# Redesigning an antibody Fv against YdeE

The target, YdeE, a putative transcriptional regulator from Paenibacillaceae (possibly just one domain): MSSQSEVIKQAIPISRQELPELLFIGMIVNVTFKHGDFSRIGEVKEAFLRRRAEIQNVIDPDCFYAPWYSCEVMFTYFYCMQVSSLEHVPEGMMGFSVPAHMYLKVEYDGVSPWEPDPYGELQRYRDEHGLKEDPRGMVIEKYAFANEGREGRITIDIFAPIE

The starting antibody Fv: VH: EVQLVQSGAEVKKPGASVKVSCKASGYTFTEYDIHWVRQAPGQGLEWIGGIYPGDGEPIYRRKFQGRVTMTADTSTSTVYMELSSLRSEDTAVYYCARIEDNAFAYWGQGTLVTVSS VL: DVQVTQSPSSLSASVGDRVTITCRSSQSVTFRNILSLLSWYLHKPGKAPQLLIYETSNRASGVPDRFSGSGSGTDFTLTISSLQPEDFATYYCMQSLFSPRTFGQGTKVEIK

Predicted structure:
Amino acid sequence: MSSQSEVIKQAIPISRQELPELLFIGMIVNVTFKHGDFSRIGEVKEAFLRRRAEIQNVIDPDCFYAPWYSCEVMFTYFYCMQVSSLEHVPEGMMGFSVPAHMYLKVEYDGVSPWEPDPYGELQRYRDEHGLKEDPRGMVIEKYAFANEGREGRITIDIFAPIE
Amino acid sequence: EVQLVQSGAEVKKPGASVKVSCKASGYTFTEYDIHWVRQAPGQGLEWIGGIYPGDGEPIYRRKFQGRVTMTADTSTSTVYMELSSLRSEDTAVYYCARIEDNAFAYWGQGTLVTVSS
Amino acid sequence: DVQVTQSPSSLSASVGDRVTITCRSSQSVTFRNILSLLSWYLHKPGKAPQLLIYETSNRASGVPDRFSGSGSGTDFTLTISSLQPEDFATYYCMQSLFSPRTFGQGTKVEIK
């Protein structure tokens, strides 16, 4: 085979992964596309970072999670800790579970703004493999606290639900 | 027809405060955020903050935190921006603007605030 | 804060010219393949700014179709297909995904 196959563009690694049921406690932001203000998503992130120590029973203390969902009308985004129990939800926060599900996982560790775009790569992968995003699931983003505040870099795992 | 009508020009000394009003009409006042943007002489546009009149909750750009207060009066459909501890670099035209589709679709006519000793 | 940089800072053009202004943000303002939160404004001295384009490519009500916007991620473009006398002004882009909302430094379009 030709040596040209060795010069393939660096693609973001994408794999299939089943996750068990996940429990989350955190802060929610809802924005409608017509009337809402998407910049409020960042304000809720800052509030979450200030208040995260109030969350008890944390399983994965070095990381935070951002599950999200959208429809034609609105976007719903969370900043959460994974927890072992939903019994102690702080005032102004929400506790919820995400059922066990099959995902495509992409791991991005690179420049910010991202290049290539991991969401674009997920879509390319689904198209190439005949897979469909499951509209009944949530996209789950996972971040490490140690990587917050780094200029020009982003490290993120993205779990996109598939049928 | 959506209109935002601002109070008139102000001349202030350093250390004083200024309160600019923005009266809204032509829509349901409590449904949309109103934000404030300023332009100093020879400079570009700078976002200051905003308020949602539905719950009266403001958000402020961090550099203005502690010096700015935004309030909404639903009985008069009026938003106020008060900026305290004025400095010469606060000389600017101050605009109110209404959010729609994540952009500033409607603007007040602007209020010149001049800070000079 | 997300930095937004316009190019060029100024340009000279004649009525009828095609004008292109670019806007680059320090972070992607495309949110999760859903929308790109970049808007364009026209500003003349002594007047309030006027919204031209919202969410990258949507013309605001009453804006002529000679104005168009495009782009995604970090790179965005405003195009005026045939410049008219009323289009000589300063143009600003603004990102609205991140707080604080930030404007580009402006592009002054002057008559040649």

The site combines a target loop, F33 to D37, with helical residues F38, S39, R40 and E43 and a largely aromatic surface that includes W68, F75, Y77, Y119 and Y143. The heavy chain (HC) mainly meets the loop and helix, while CDR-L1 of the light chain (LC) covers the aromatics.

Binder residues carry HC or LC, and unprefixed residues are the target's. Numbering is sequential along each chain. All structures and binding effects here are computed, and none is measured. Each round changes the template, the best design so far.

## Round 1: LC R101K

LC R101K, in CDR-L3, is predicted to be strongly advantageous. The arginine forms a salt bridge with D37. Lysine keeps that bridge and adds a hydrogen bond to S39, so its compact charged tip seems better placed to serve both partners. This design becomes the template.

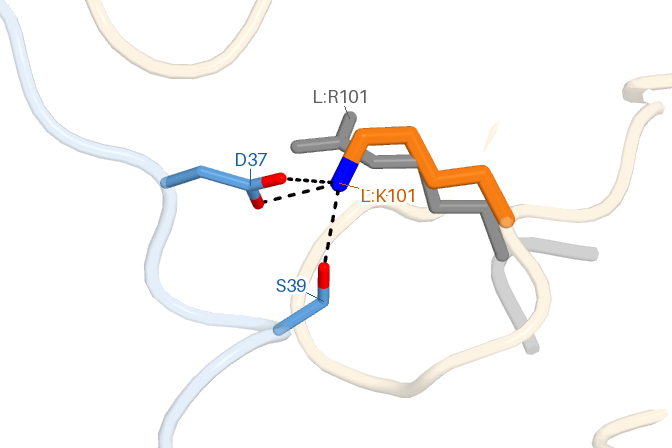
LC R101K, with the old side chain in gray, the new one in orange, and target D37 and S39 in blue. These views use one predicted model apiece and draw its polar contacts as dashes; the discussion ignores those that don't recur across predictions.

## Round 2: HC N102V

In CDR-H3, HC N102V is predicted to be damaging. Asparagine rests against F38 and hydrogen bonds to its backbone. Valine keeps the packing but has no polar group for the bond, which probably explains the cost. Elsewhere, HC I99 gains contact with D37, and HC E57 loses its backbone hydrogen bond to R40. We keep the asparagine.

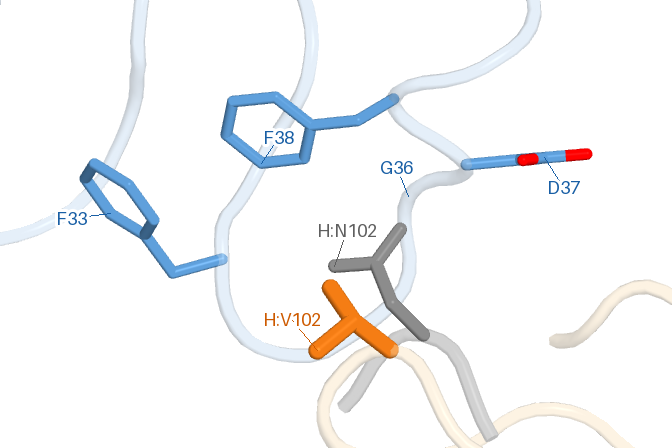
HC N102V beside target F33, G36, D37 and F38.

## Round 3: HC N102M and LC F98K

Together, HC N102M and LC F98K are predicted to be severely damaging. Methionine spreads across F33, G36 and F38, but again the bond to the F38 backbone goes. In CDR-L3, LC 98 only grazes S39 with either side chain. HC E31 also loses its packing against H35. Extra nonpolar contact may be a poor substitute for the hydrogen bond, though we cannot divide the blame. Neither change is kept.

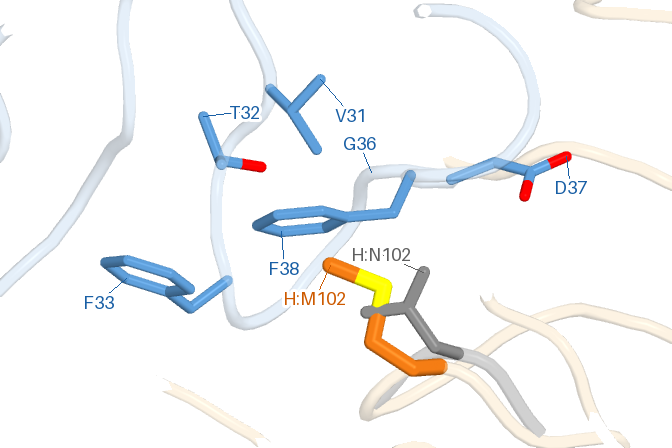
HC N102M among target residues including F33, G36 and F38.

## Round 4: LC L37V

The prediction for LC L37V, in CDR-L1, is that it is damaging. Leucine lies against the F38 ring, whereas valine, a carbon shorter, makes no lasting target contact. Reach appears to matter here. The HC E57 bond to R40 also disappears, and the template stands.

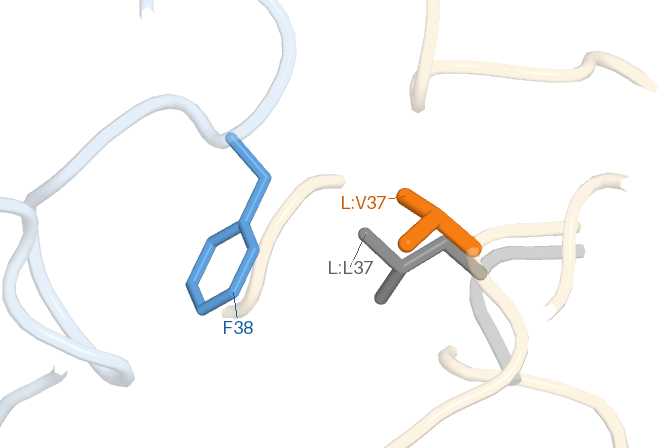
LC L37V next to target F38.

## Round 5: HC E31H

HC E31H, a CDR-H1 change, is predicted to be damaging. Glutamate sits against target H35, which the new histidine hardly meets, and LC L35 loses contact with F38. Looser packing in both places is a plausible cause. Glutamate stays.

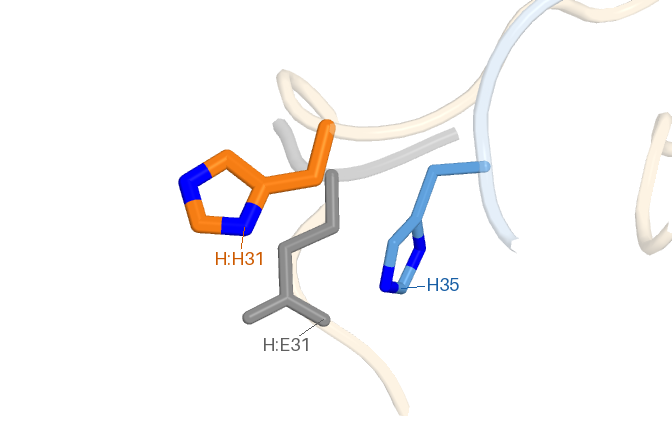
HC E31H next to target H35.

## Round 6: LC S96N and LC S99Y

The CDR-L3 pair LC S96N and LC S99Y is predicted to be highly damaging. At LC 96, asparagine turns a faint contact into a hydrogen bond with D37. At LC 99, tyrosine gives up serine's hydrogen bond to E43 and merely brushes S39 and E46. HC E31 packing on H35 goes too. The ring may be too bulky for this spot, but neither change is tested alone. Both are dropped.

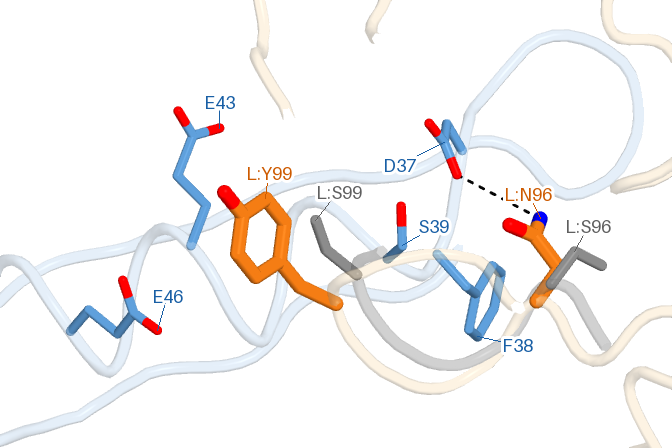
LC S96N and LC S99Y with target D37, F38, S39, E43 and E46.

## Round 7: HC D33F

Back in CDR-H1, HC D33F is predicted to be damaging. The aspartate sits near the like charge of D37 but forms a salt bridge with R40. Phenylalanine removes both interactions and lies against G36, D37 and R40, while the HC E57 bond to R40 is lost. The bridge seems worth more than the new packing and the relief from repulsion, so we retain aspartate.

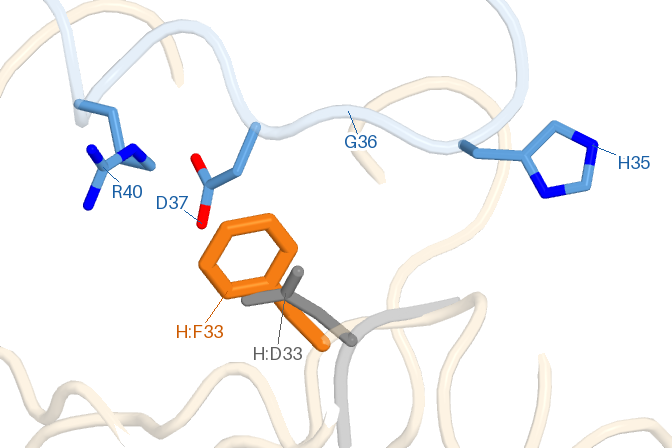
HC D33F with target H35, G36, D37 and R40.

## Round 8: HC I99G

HC I99G, in CDR-H3, is predicted to be tolerated, with essentially no effect. Isoleucine only skims H35 and G36, so little is apparently lost when glycine makes no stable contact. The HC E57 bond to R40 vanishes here too, suggesting that its loss alone does not explain the earlier setbacks. The template is unchanged.

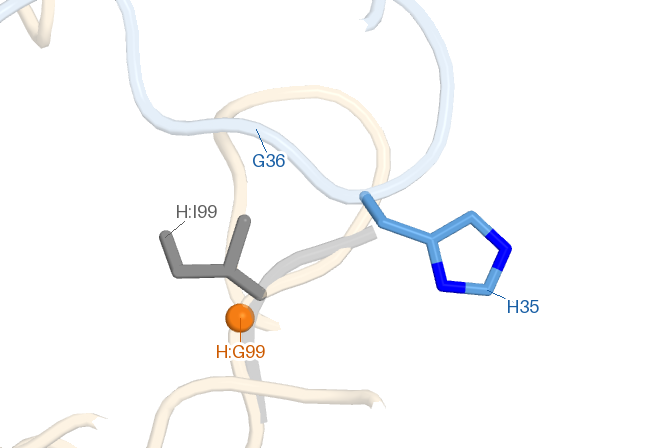
HC I99G near target H35 and G36.

## Round 9: HC D101Y

Further along CDR-H3, HC D101Y is predicted to be advantageous. Aspartate holds K34 through a salt bridge and a backbone-to-backbone hydrogen bond. Tyrosine preserves the backbone bond and trades the bridge for packing against F33 and K34.

HC E100 also loses its bridge to K34, and LC F31 its contact with I41. Covering an aromatic ring and lysine's hydrocarbon stem may be worth more here than pairing charges. Tyrosine enters the template.

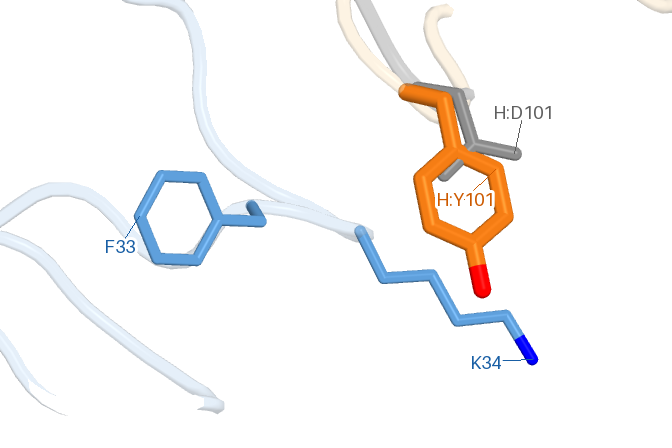
HC D101Y with target F33 and K34.

## Round 10: HC H35Q and HC Y101L

Combining HC H35Q with HC Y101L is predicted to be tolerated, without clear gain. In CDR-H1, glutamine hydrogen bonds to D37 just as histidine does. Leucine keeps the backbone bond and packing with K34 but leaves F33, while LC S99 gains contact with S39. A ring may therefore be optional at HC 101, although the changes could offset each other. Neither is carried forward.

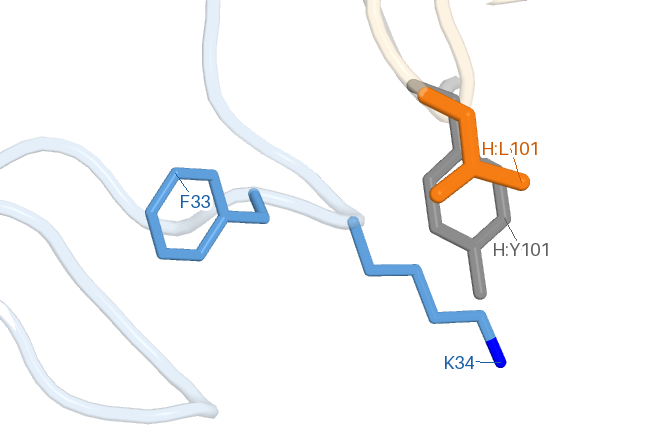
HC Y101L with target F33 and K34.

## Round 11: HC E57D

HC E57D, in CDR-H2, is predicted to be tolerated, leaving things about level. The backbone hydrogen bond to R40 survives. Aspartate adds a salt bridge to R40 but also approaches the negative E43, and attraction and repulsion plausibly cancel. We keep glutamate.

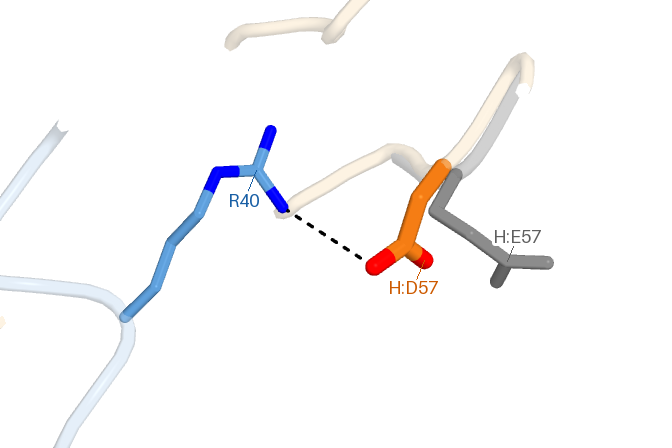
HC E57D beside target R40.

## Round 12: HC E100W

In CDR-H3, HC E100W is predicted to be severely damaging. Glutamate rests against K34. With tryptophan, the complex cannot be modelled reliably, so there are no new contacts to explain the result. The change is discarded.

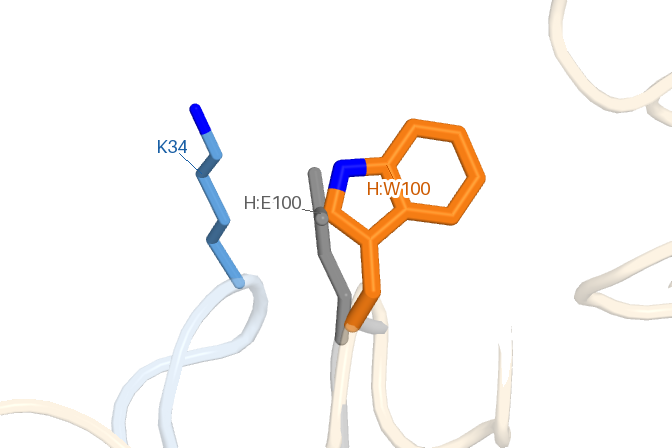
HC E100W near target K34, with the variant laid onto the earlier design's pose.

## Round 13: HC I99L and LC L35I

HC I99L and LC L35I are predicted to be advantageous as a pair. Each simply moves a side-chain branch. HC L99 settles against D37, where isoleucine only skims H35 and G36. In CDR-L1, LC I35 keeps contact with F33 but gives up F38, and HC H35 loses its hydrogen bond to D37. A better fit around the target loop is possible, but neither change can claim the credit alone. Both join the template.

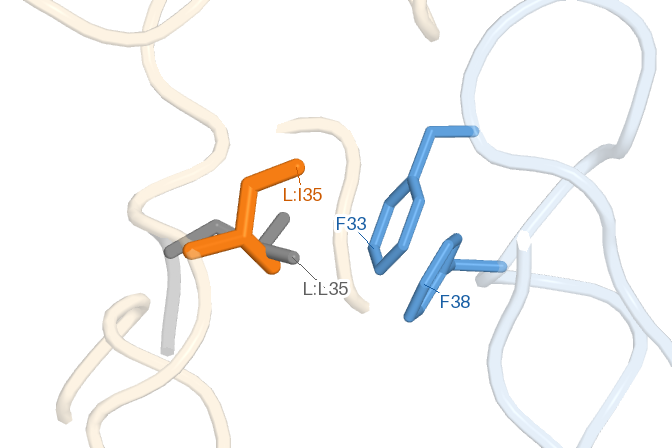
LC L35I with target F33 and F38.

## Round 14: HC G50W

The CDR-H2 change HC G50W is predicted to be damaging. Glycine scarcely meets R40. Tryptophan presses against it, but R40 loses its bond with HC E57 and its packing with HC I59. Target H35 swaps a hydrogen bond with HC E31 for one with HC Y32, and LC F31 regains I41. The large ring probably disrupts more around R40 than it adds. Glycine remains.

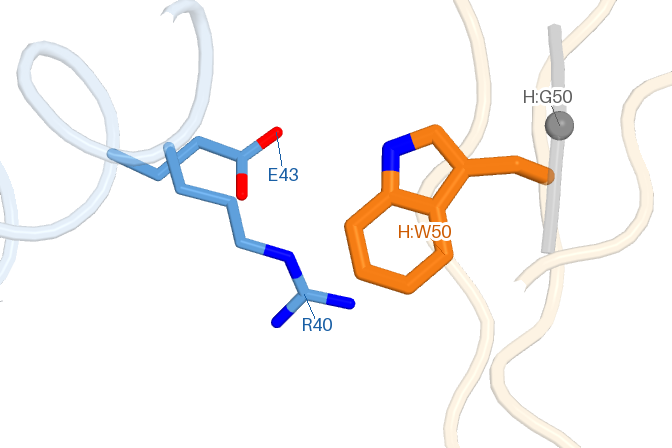
HC G50W with target R40 and E43.

## Round 15: LC L37F

LC L37F is predicted to be tolerated, making little difference. Like leucine, and unlike valine, phenylalanine reaches F38, which supports the idea that reach is what counts. LC R32 loses its hydrogen bond to Y143. The template keeps leucine.

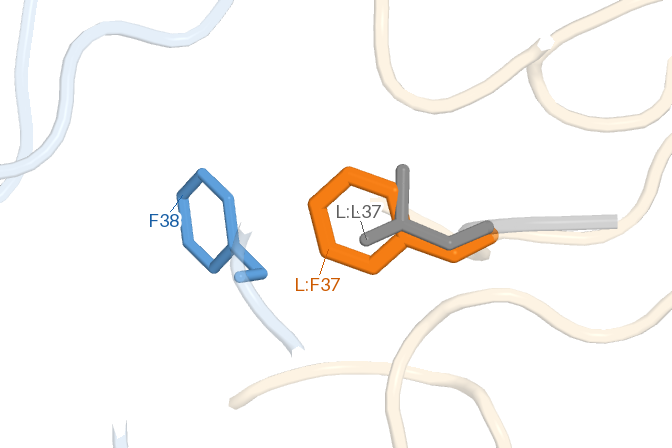
LC L37F next to target F38.

## Round 16: HC E57D

On the updated template, HC E57D is again predicted to be tolerated, with no real shift. As before, aspartate retains the backbone bond and gains a bridge to R40, perhaps offset by its closeness to E43. It is not adopted.

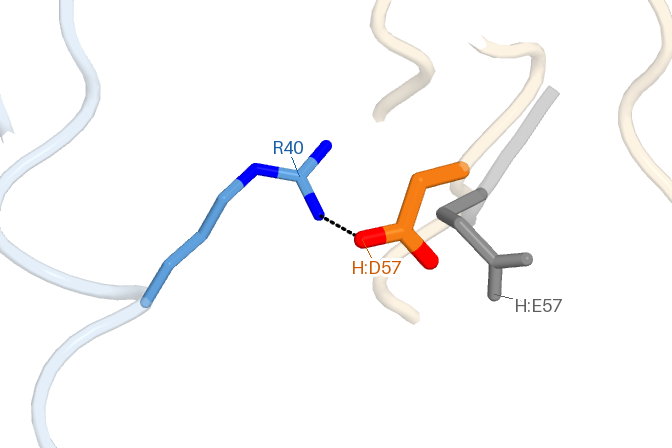
HC E57D with target R40.

## The resulting design and what YdeE wants

The best design carries LC R101K, HC D101Y, HC I99L and LC L35I. Together they are predicted to be strongly advantageous over the start, and the interface is modelled with confidence.

Its sequence: VH: EVQLVQSGAEVKKPGASVKVSCKASGYTFTEYDIHWVRQAPGQGLEWIGGIYPGDGEPIYRRKFQGRVTMTADTSTSTVYMELSSLRSEDTAVYYCARLEYNAFAYWGQGTLVTVSS VL: DVQVTQSPSSLSASVGDRVTITCRSSQSVTFRNIISLLSWYLHKPGKAPQLLIYETSNRASGVPDRFSGSGSGTDFTLTISSLQPEDFATYYCMQSLFSPKTFGQGTKVEIK

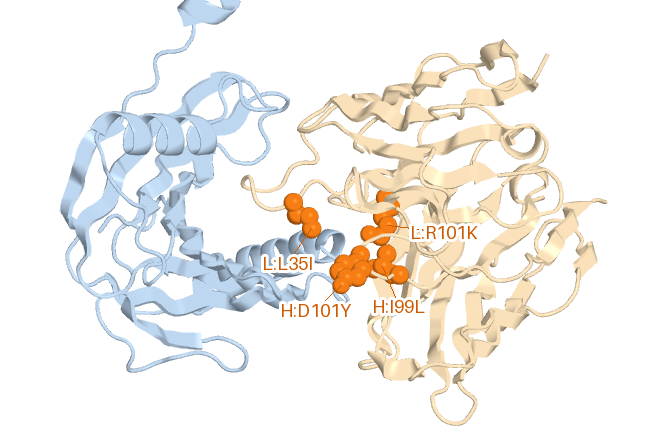
The final complex, with the target pale blue, the binder pale orange, and side chains that differ from the start as orange spheres.

Around D37 to R40, the predictions favor well-placed polar groups: lysine at LC 101 for D37 and S39, asparagine at HC 102 for the F38 backbone, and aspartate at HC 33 for R40. They favor an uncharged packing side chain at HC 101 against K34, and at least leucine's reach at LC 37 against F38. HC L99 and LC I35 are supported as a pair. LC F31, LC R32 and LC I34 cover the aromatic surface, with LC R32 also bridging to E141, though no round tests them.

The predictions disfavor bulky rings at HC 33, HC 50 and HC 100, histidine at HC 31, and LC S96N combined with LC S99Y. Trading a polar contact for packing depends on the partner: it is predicted to help at K34, and to hurt at R40 and the F38 backbone.